# Shaping a minibinder against a PepSY domain

The starting design is an 88-residue minibinder set against a PepSY domain-containing protein from Rhodoblastus sp.

Target sequence: MRYLGIPLLVLAMSAAGGAAAQDDNRPVPERACFSAPETREKILANGLADPFALLRAQAAEQRAEAIAVKLCRQGDVYVYEIDLLRRDGRLIHSRVDARSGRLTAQQGRR

Starting binder: MEEDEEYMTLPLPFKDSNGEYDYYLILFKESNIEKYAKLFAAYFRRKINSPEQLEDILNILQEYAERYSGNDTLRRILELIYEYLKSQ

Structure prediction before any mutation:
């Protein structure tokens, strides 16, 4: 009779397809990084330091131009990953603890 | 002094070495978008290791220039980055 596809119900089927999207076979991710809106949300929810203040501090310390910052998390630890470009073309990558502001790793600076 | 101007941000996806997208807040000052477009082109050039990665970044820059077509400043800096990256 009339069936129609009612349904929005629907199903689900898509949900079944979603089950195929489960990522059980992938290696466990060591870190996750966040989009801009997610970063803003994480900063507010976790009392993280201002990424722009930390970026400016790193740029001044390294005498380099501020290029980019992103928020990442590994386990329960939030870090800002900061890219700086020196006038001589060298790229510096700094990792800064997002709560304390302390530099935890740096590459490309010598 | 002139460093008191507030940065504008440009959220931009970038594919990492694992093949997953990371998201960057790319920063620039509106008063000097040509300087920053050159800086970002140089930045991307130092991160690119293959013609495939170059093509990915060029495609993302075009997509985001269309996405931000209602914001002249964002559209223009994206177009300038594209032009500098492709010409060099």
């Amino acid at each position: 009779m009339r069936y129609l596809g009612i349904p929005l119900l629907v199903l689900a089927m898509s949900a079944a397809g979603g089950a195929a999207a489960q990522d059980d076979n992938r290696p466990v991710p060591e870190r996750a990084c966040f989009s801009a809106p997610e970063t803003r949300e994480k900063i507010l929810a976790n009392g993280l330091a201002d990424p722009f203040a930390l970026l400016r501090a790193q740029a001044a310390e390294q005498r380099a131009e501020a290029i980019a910052v992103k928020l990442c998390r590994q386990g329960d630890v939030y870090v800002y990953e900061i890219d700086l470009l020196r006038r001589d073309g060298r790229l510096i990558h700094s990792r800064v603890d997002a709560r304390s502001g302390r530099l935890t790793a740096q590459q490309g600076r010598r | 002094m002139e460093e008191d101007e507030e940065y504008m941000t440009l959220p931009l996806p970038f594919k990492d070495s694992n093949g997953e997208y990371d998201y960057y807040l790319i920063l620039f000052k509106e008063s000097n978008i040509e300087k920053y477009a050159k800086l970002f082109a140089a930045y991307f050039r130092r991160k690119i290791n293959s013609p495939e990665q170059l093509e990915d970044i060029l495609n993302i820059l075009q997509e985001y220039a269309e996405r931000y077509s209602g914001n002249d400043t964002l559209r223009r800096i994206l177009e300038l980055i594209y032009e500098y990256l492709k010409s060099q």

The binder's second strand pairs with a target strand, with backbone hydrogen bonds from L25 and L27 to target V69 and I67. Its first helix lies across the target's sheet, where F40 and Y43 cover target I67. Binder D22, K35 and K47 form salt bridges at the margins.

All structures and outcomes here are computed, with nothing measured in the lab. Each step makes one or two swaps in the reference, the best binder so far, and is judged against it.

## The helix and the loop before the first strand

How is predicted binding affected by A42I with Y43W? Positively. Binder A42 only grazes target L85, whereas the larger isoleucine rests against it. W43 keeps the tyrosine's contacts with target I67, D83 and L91, including the hydrogen bond to D83, and also reaches A68. Fuller nonpolar coverage may explain the gain, though neither swap can claim it alone. Both enter the reference.

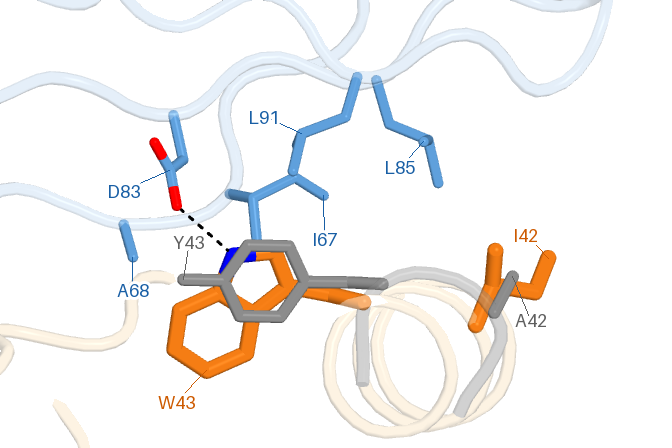
Y43W and A42I beside target I67, A68, D83, L85 and L91, with old side chains gray, new ones orange and target residues blue. Only one of the repeated predictions is pictured each time, with dashes for its possible hydrogen bonds; some don't hold up in repeat predictions, and the text doesn't count them.

Is D4F with L39M predicted to be deleterious to binding? Yes. Loop residue D4 brushes target R56, while F4 finds no steady partner. M39 meets target E65, I67 and L85 just as leucine does, but the binder shifts, and its Y7 loses target R56 and A66. The pair is dropped.

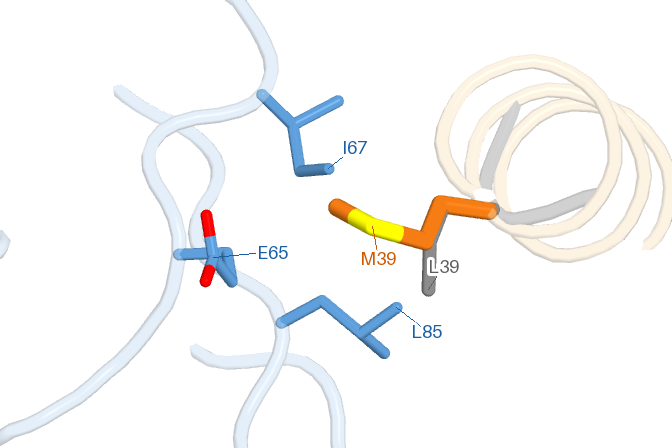
L39M near target E65, I67 and L85, with the old binder laid onto the new pose.

Does K35R with F40W raise, lower or preserve predicted binding? It lowers it. R35 retains the salt bridge to target E65, and W40 extends from target I67 to A68. Meanwhile binder L27 trades target F52 for A66 and I67. Extra bulk may disturb the neighboring strand, and the reference stays as it is.

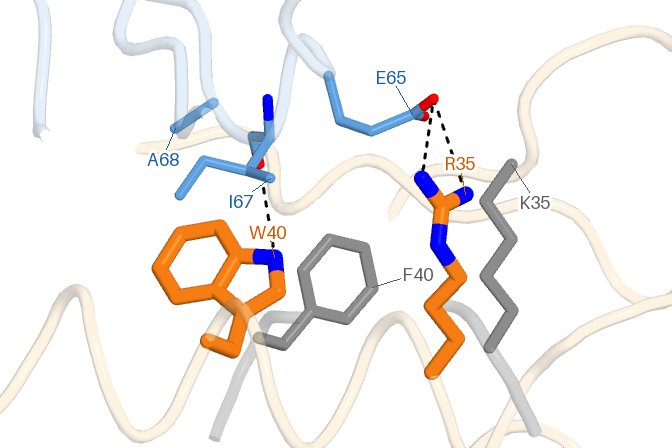
K35R and F40W with target E65, I67 and A68.

Is the L39Y and W43H variant modelled as better, worse or a tie? Much worse. In the reference, L39 and W43 together cover target I67, L85 and L91. The variant has no reliable placement, so its contacts cannot be read. A smaller, more polar ring at 43 or crowding at 39 could be responsible.

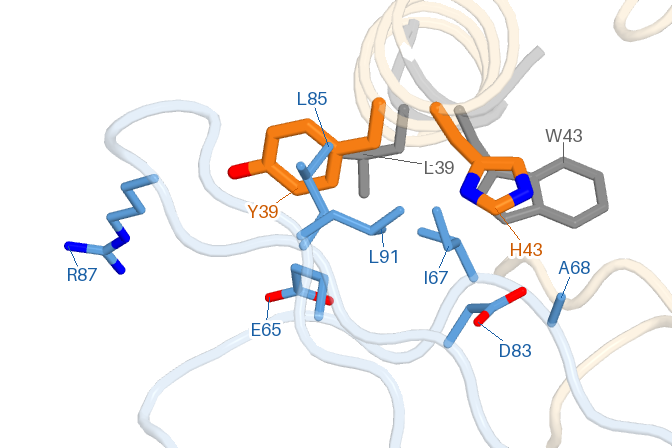
W43H and L39Y with target E65, I67, A68, D83, L85, R87 and L91.

Would D4K with L39R be worth keeping? No, predicted binding declines. K4 gives up the faint touch on target R56. R39 gains a salt bridge to target E65 but leaves I67, and binder L25 and L27 lose some packing on the target strand. The new charge pair may be poor payment for lost nonpolar contact.

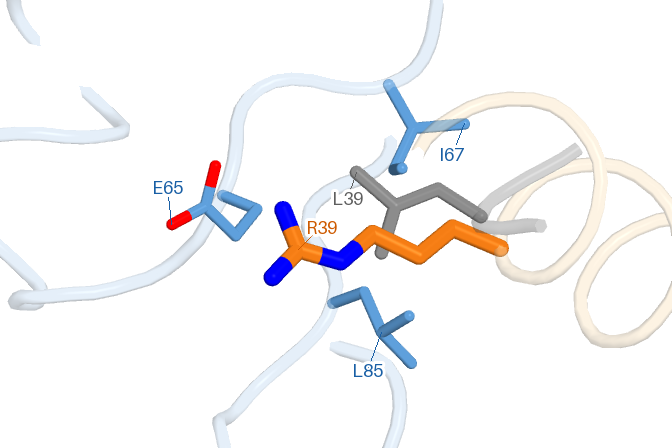
L39R beside target E65, I67 and L85.

What does L39R with W43K do to predicted binding? It weakens it severely, leaving no trustworthy arrangement of the complex. Both swaps put positive charges where hydrophobic side chains cover target I67 and its neighbors, which plausibly spoils that patch.

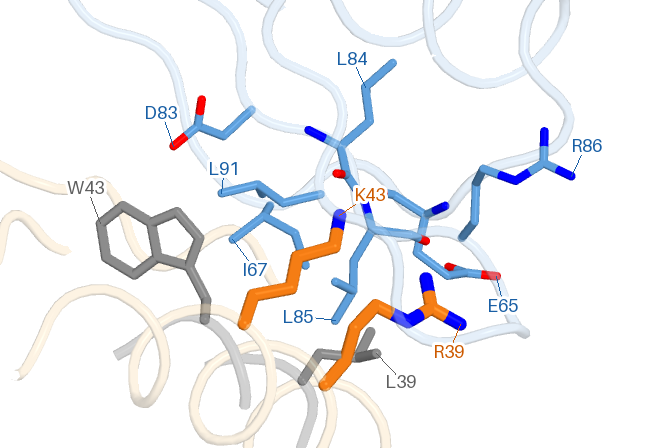
W43K and L39R laid onto the reference pose, near target E65, I67, D83, L85 and L91.

Is W43L alone expected to harm binding? Yes, greatly, and again the binder finds no dependable position. Leucine is hydrophobic, but it lacks the broad ring that spans target I67, A68 and L91, and it cannot hydrogen-bond to D83. Being greasy is evidently not enough at 43.

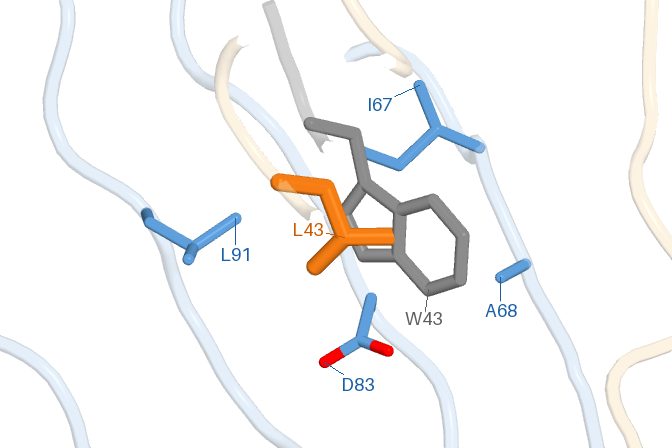
W43L with target I67, A68, D83 and L91.

Does Y7N with R46E move predicted binding up or down? It leaves it about the same. Loop residue Y7 lies against target L55, R56 and A66, while N7 has no lasting contact. E46 still touches target L91 but loses arginine's hydrogen bond to the G89 backbone. These contacts appear dispensable, unless the swaps offset each other. The reference is unchanged.

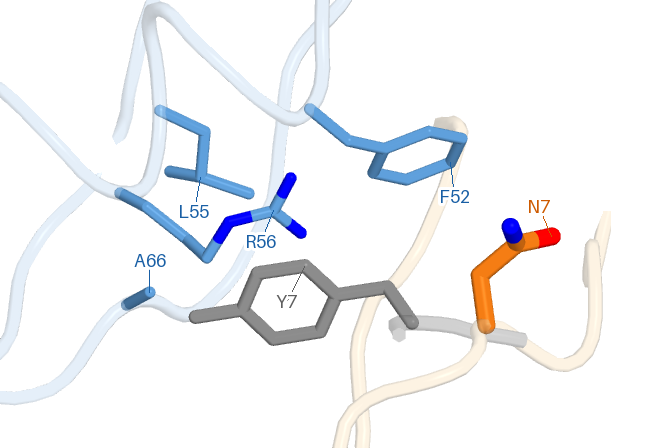
Y7N near target F52, L55, R56 and A66.

## The second strand and the helix beside it

Is D22E with Y23E computed to be better, worse or a tie? Far better. In the reference, binder D22 pairs with target K70, and the longer E22 bridges to R31 as well. Y23 rests on target F34 and S35; E23 keeps S35 and hydrogen-bonds to the A36 backbone. Acidic side chains with this reach seem suited to that basic corner of the target. Both swaps are carried forward, with the credit undivided.

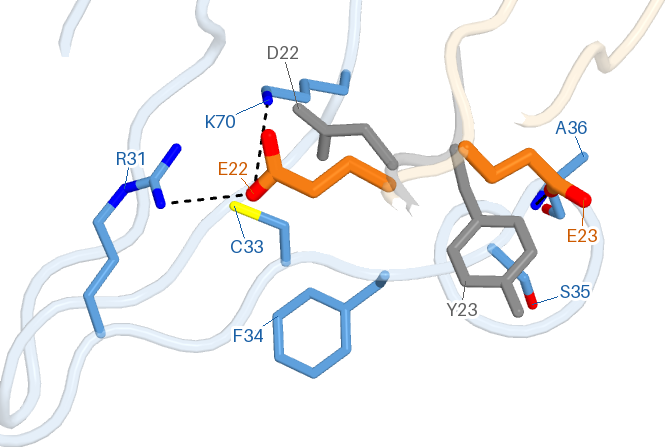
Y23E and D22E among target R31, C33, F34, S35, A36 and K70.

Should E23N with F40Y be adopted? No, predicted binding falls sharply. N23 touches target F34 and S35 but loses the hydrogen bond to A36, and binder E22 lets go of target R31. Y40 stays on target I67 and adds a hydrogen bond to its backbone. The loss may lie in the weakened polar network, though the hydroxyl at 40 could also carry a cost.

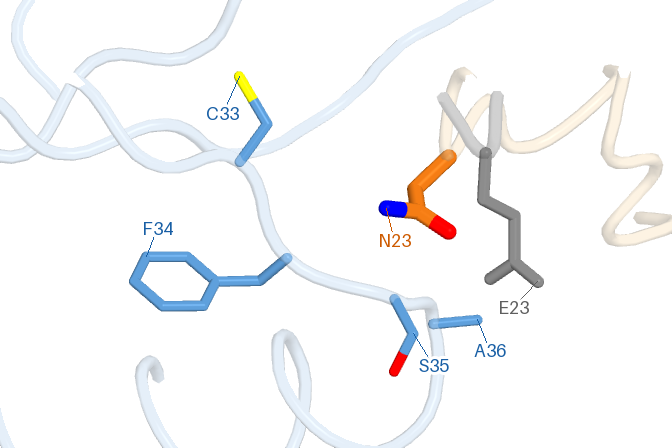
E23N beside target C33, F34, S35 and A36.

How does predicted binding respond to W43Y? It hardly moves. Tyrosine covers the same target I67, A68, D83 and L91 and keeps the hydrogen bond to D83. Either ring seems to serve, which hints that I42 mattered in the first step, although the background now differs. W43 stays.

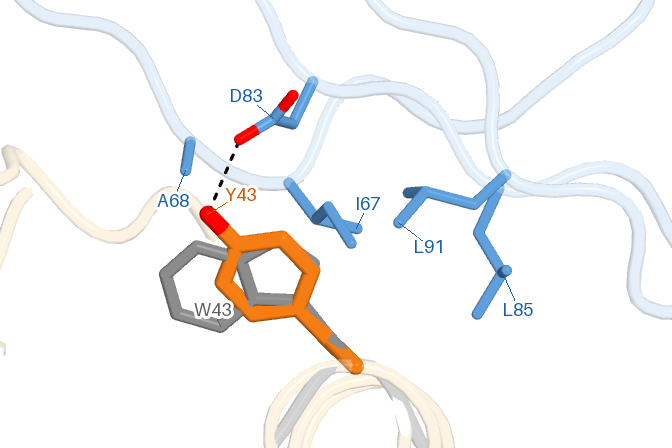
W43Y with target I67, A68, D83, L85 and L91.

Is F40D with W43F deleterious to modelled binding? Yes, heavily, and no convincing complex forms. D40 replaces a ring lying on target I67 with a short, charged group that is costly to bury. F43 remains aromatic but cannot hydrogen-bond to target D83. This step alone cannot separate those effects.

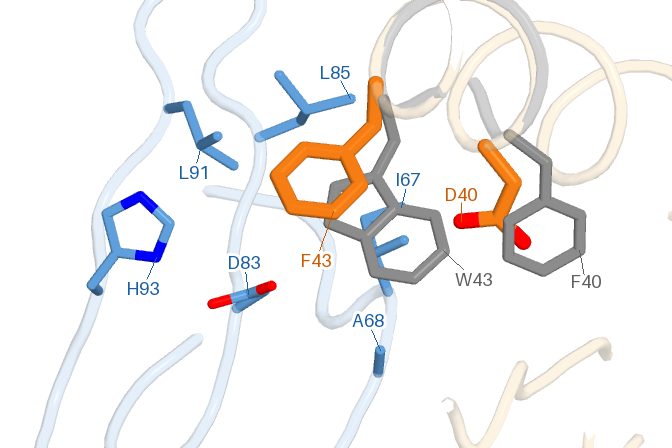
W43F and F40D laid onto the reference pose, near target I67, A68, D83, L85, L91 and H93.

Does I26F raise, lower or preserve predicted binding? It raises it. Binder I26, in the pairing strand, scarcely reaches target I67 and A68, while phenylalanine settles against both. Binder W43 no longer touches A68, so the new ring seems to take over that spot and fill out the hydrophobic center. F26 joins the reference.

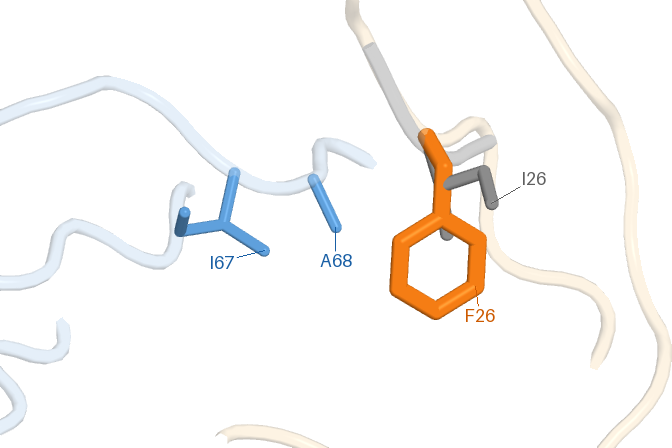
I26F beside target I67 and A68.

Does Y24R with L39Q come out better, worse or tied in the prediction? Far worse. Binder Y24 lies along target K70 and hydrogen-bonds to it, whereas R24 holds no steady contact, perhaps because like charges repel. Q39 leaves target E65 and I67 and hydrogen-bonds to the backbone of L85 and R86. The binder shifts, losing its E22 bridge to target R31 and its T9 contact with F52.

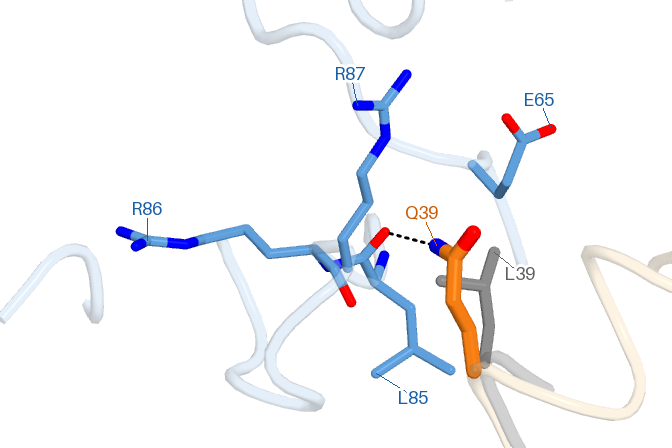
L39Q near target E65, L85, R86 and R87, with the old binder laid onto the new pose.

## The helix over target D83

Would W43K be worth keeping on its own? No, predicted binding drops steeply. Lysine forms a salt bridge with target D83 and still touches I67, but it abandons L91. Binder F26 and L27 also lose target I67 and F52, respectively. A matching charge apparently cannot replace the ring's broad surface.

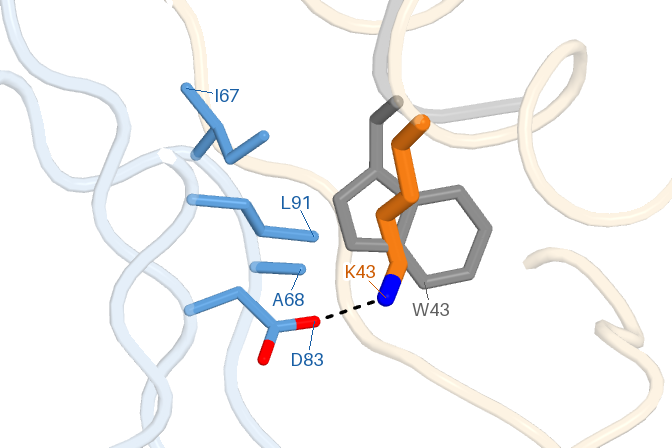
W43K with target I67, A68, D83 and L91.

How is predicted binding affected by W43F with I77L? Very little. F43 covers target I67, D83 and L91 without the hydrogen bond, and position 77, in the third helix, makes no steady target contact before or after. The ring thus seems to matter more than the bond, which points to D40 as the likelier cause of the earlier loss alongside F43. Neither swap is adopted.

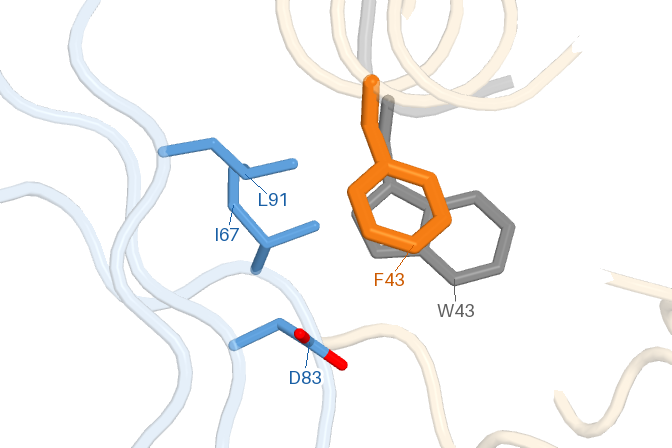
W43F beside target I67, D83 and L91.

## What this target wants

The best design carries D22E, Y23E, I26F, A42I and Y43W. It is predicted to bind far better than the start, with a confidently modelled interface.

Final binder: MEEDEEYMTLPLPFKDSNGEYEEYLFLFKESNIEKYAKLFAIWFRRKINSPEQLEDILNILQEYAERYSGNDTLRRILELIYEYLKSQ

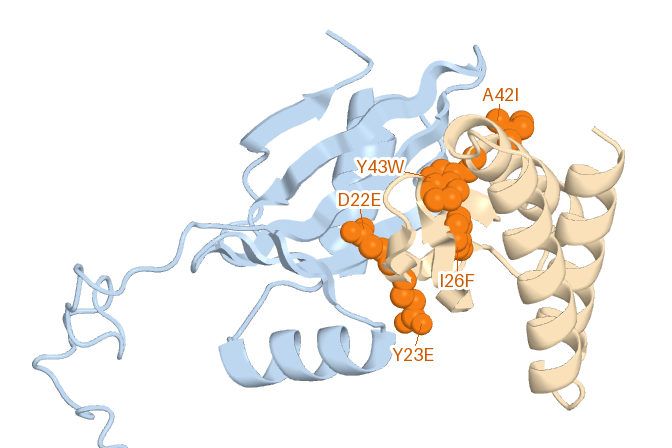
The final complex, with the target pale blue, the binder pale orange and side chains that differ from the start as orange spheres.

The predictions favor a binder strand paired with the target backbone through L25 and L27, beside a hydrophobic cluster over target I67, A68, L85 and L91. Binder position 43 wants a large aromatic: tryptophan, tyrosine or phenylalanine serves, while leucine and lysine fare poorly. Phenylalanine at 26 improves predicted binding by itself. L39, F40 and I42 complete the favored cluster, though they are only ever changed alongside another swap.

At the target's basic corner, the predictions favor glutamates at binder 22 and 23, reaching target R31, K70 and the A36 backbone, with Y24 kept against K70. Binder positions 7 and 46 look more tolerant. Avoid charged or small polar side chains in the hydrophobic cluster, even where they offer a salt bridge or hydrogen bond, and be wary of a positive charge facing target K70.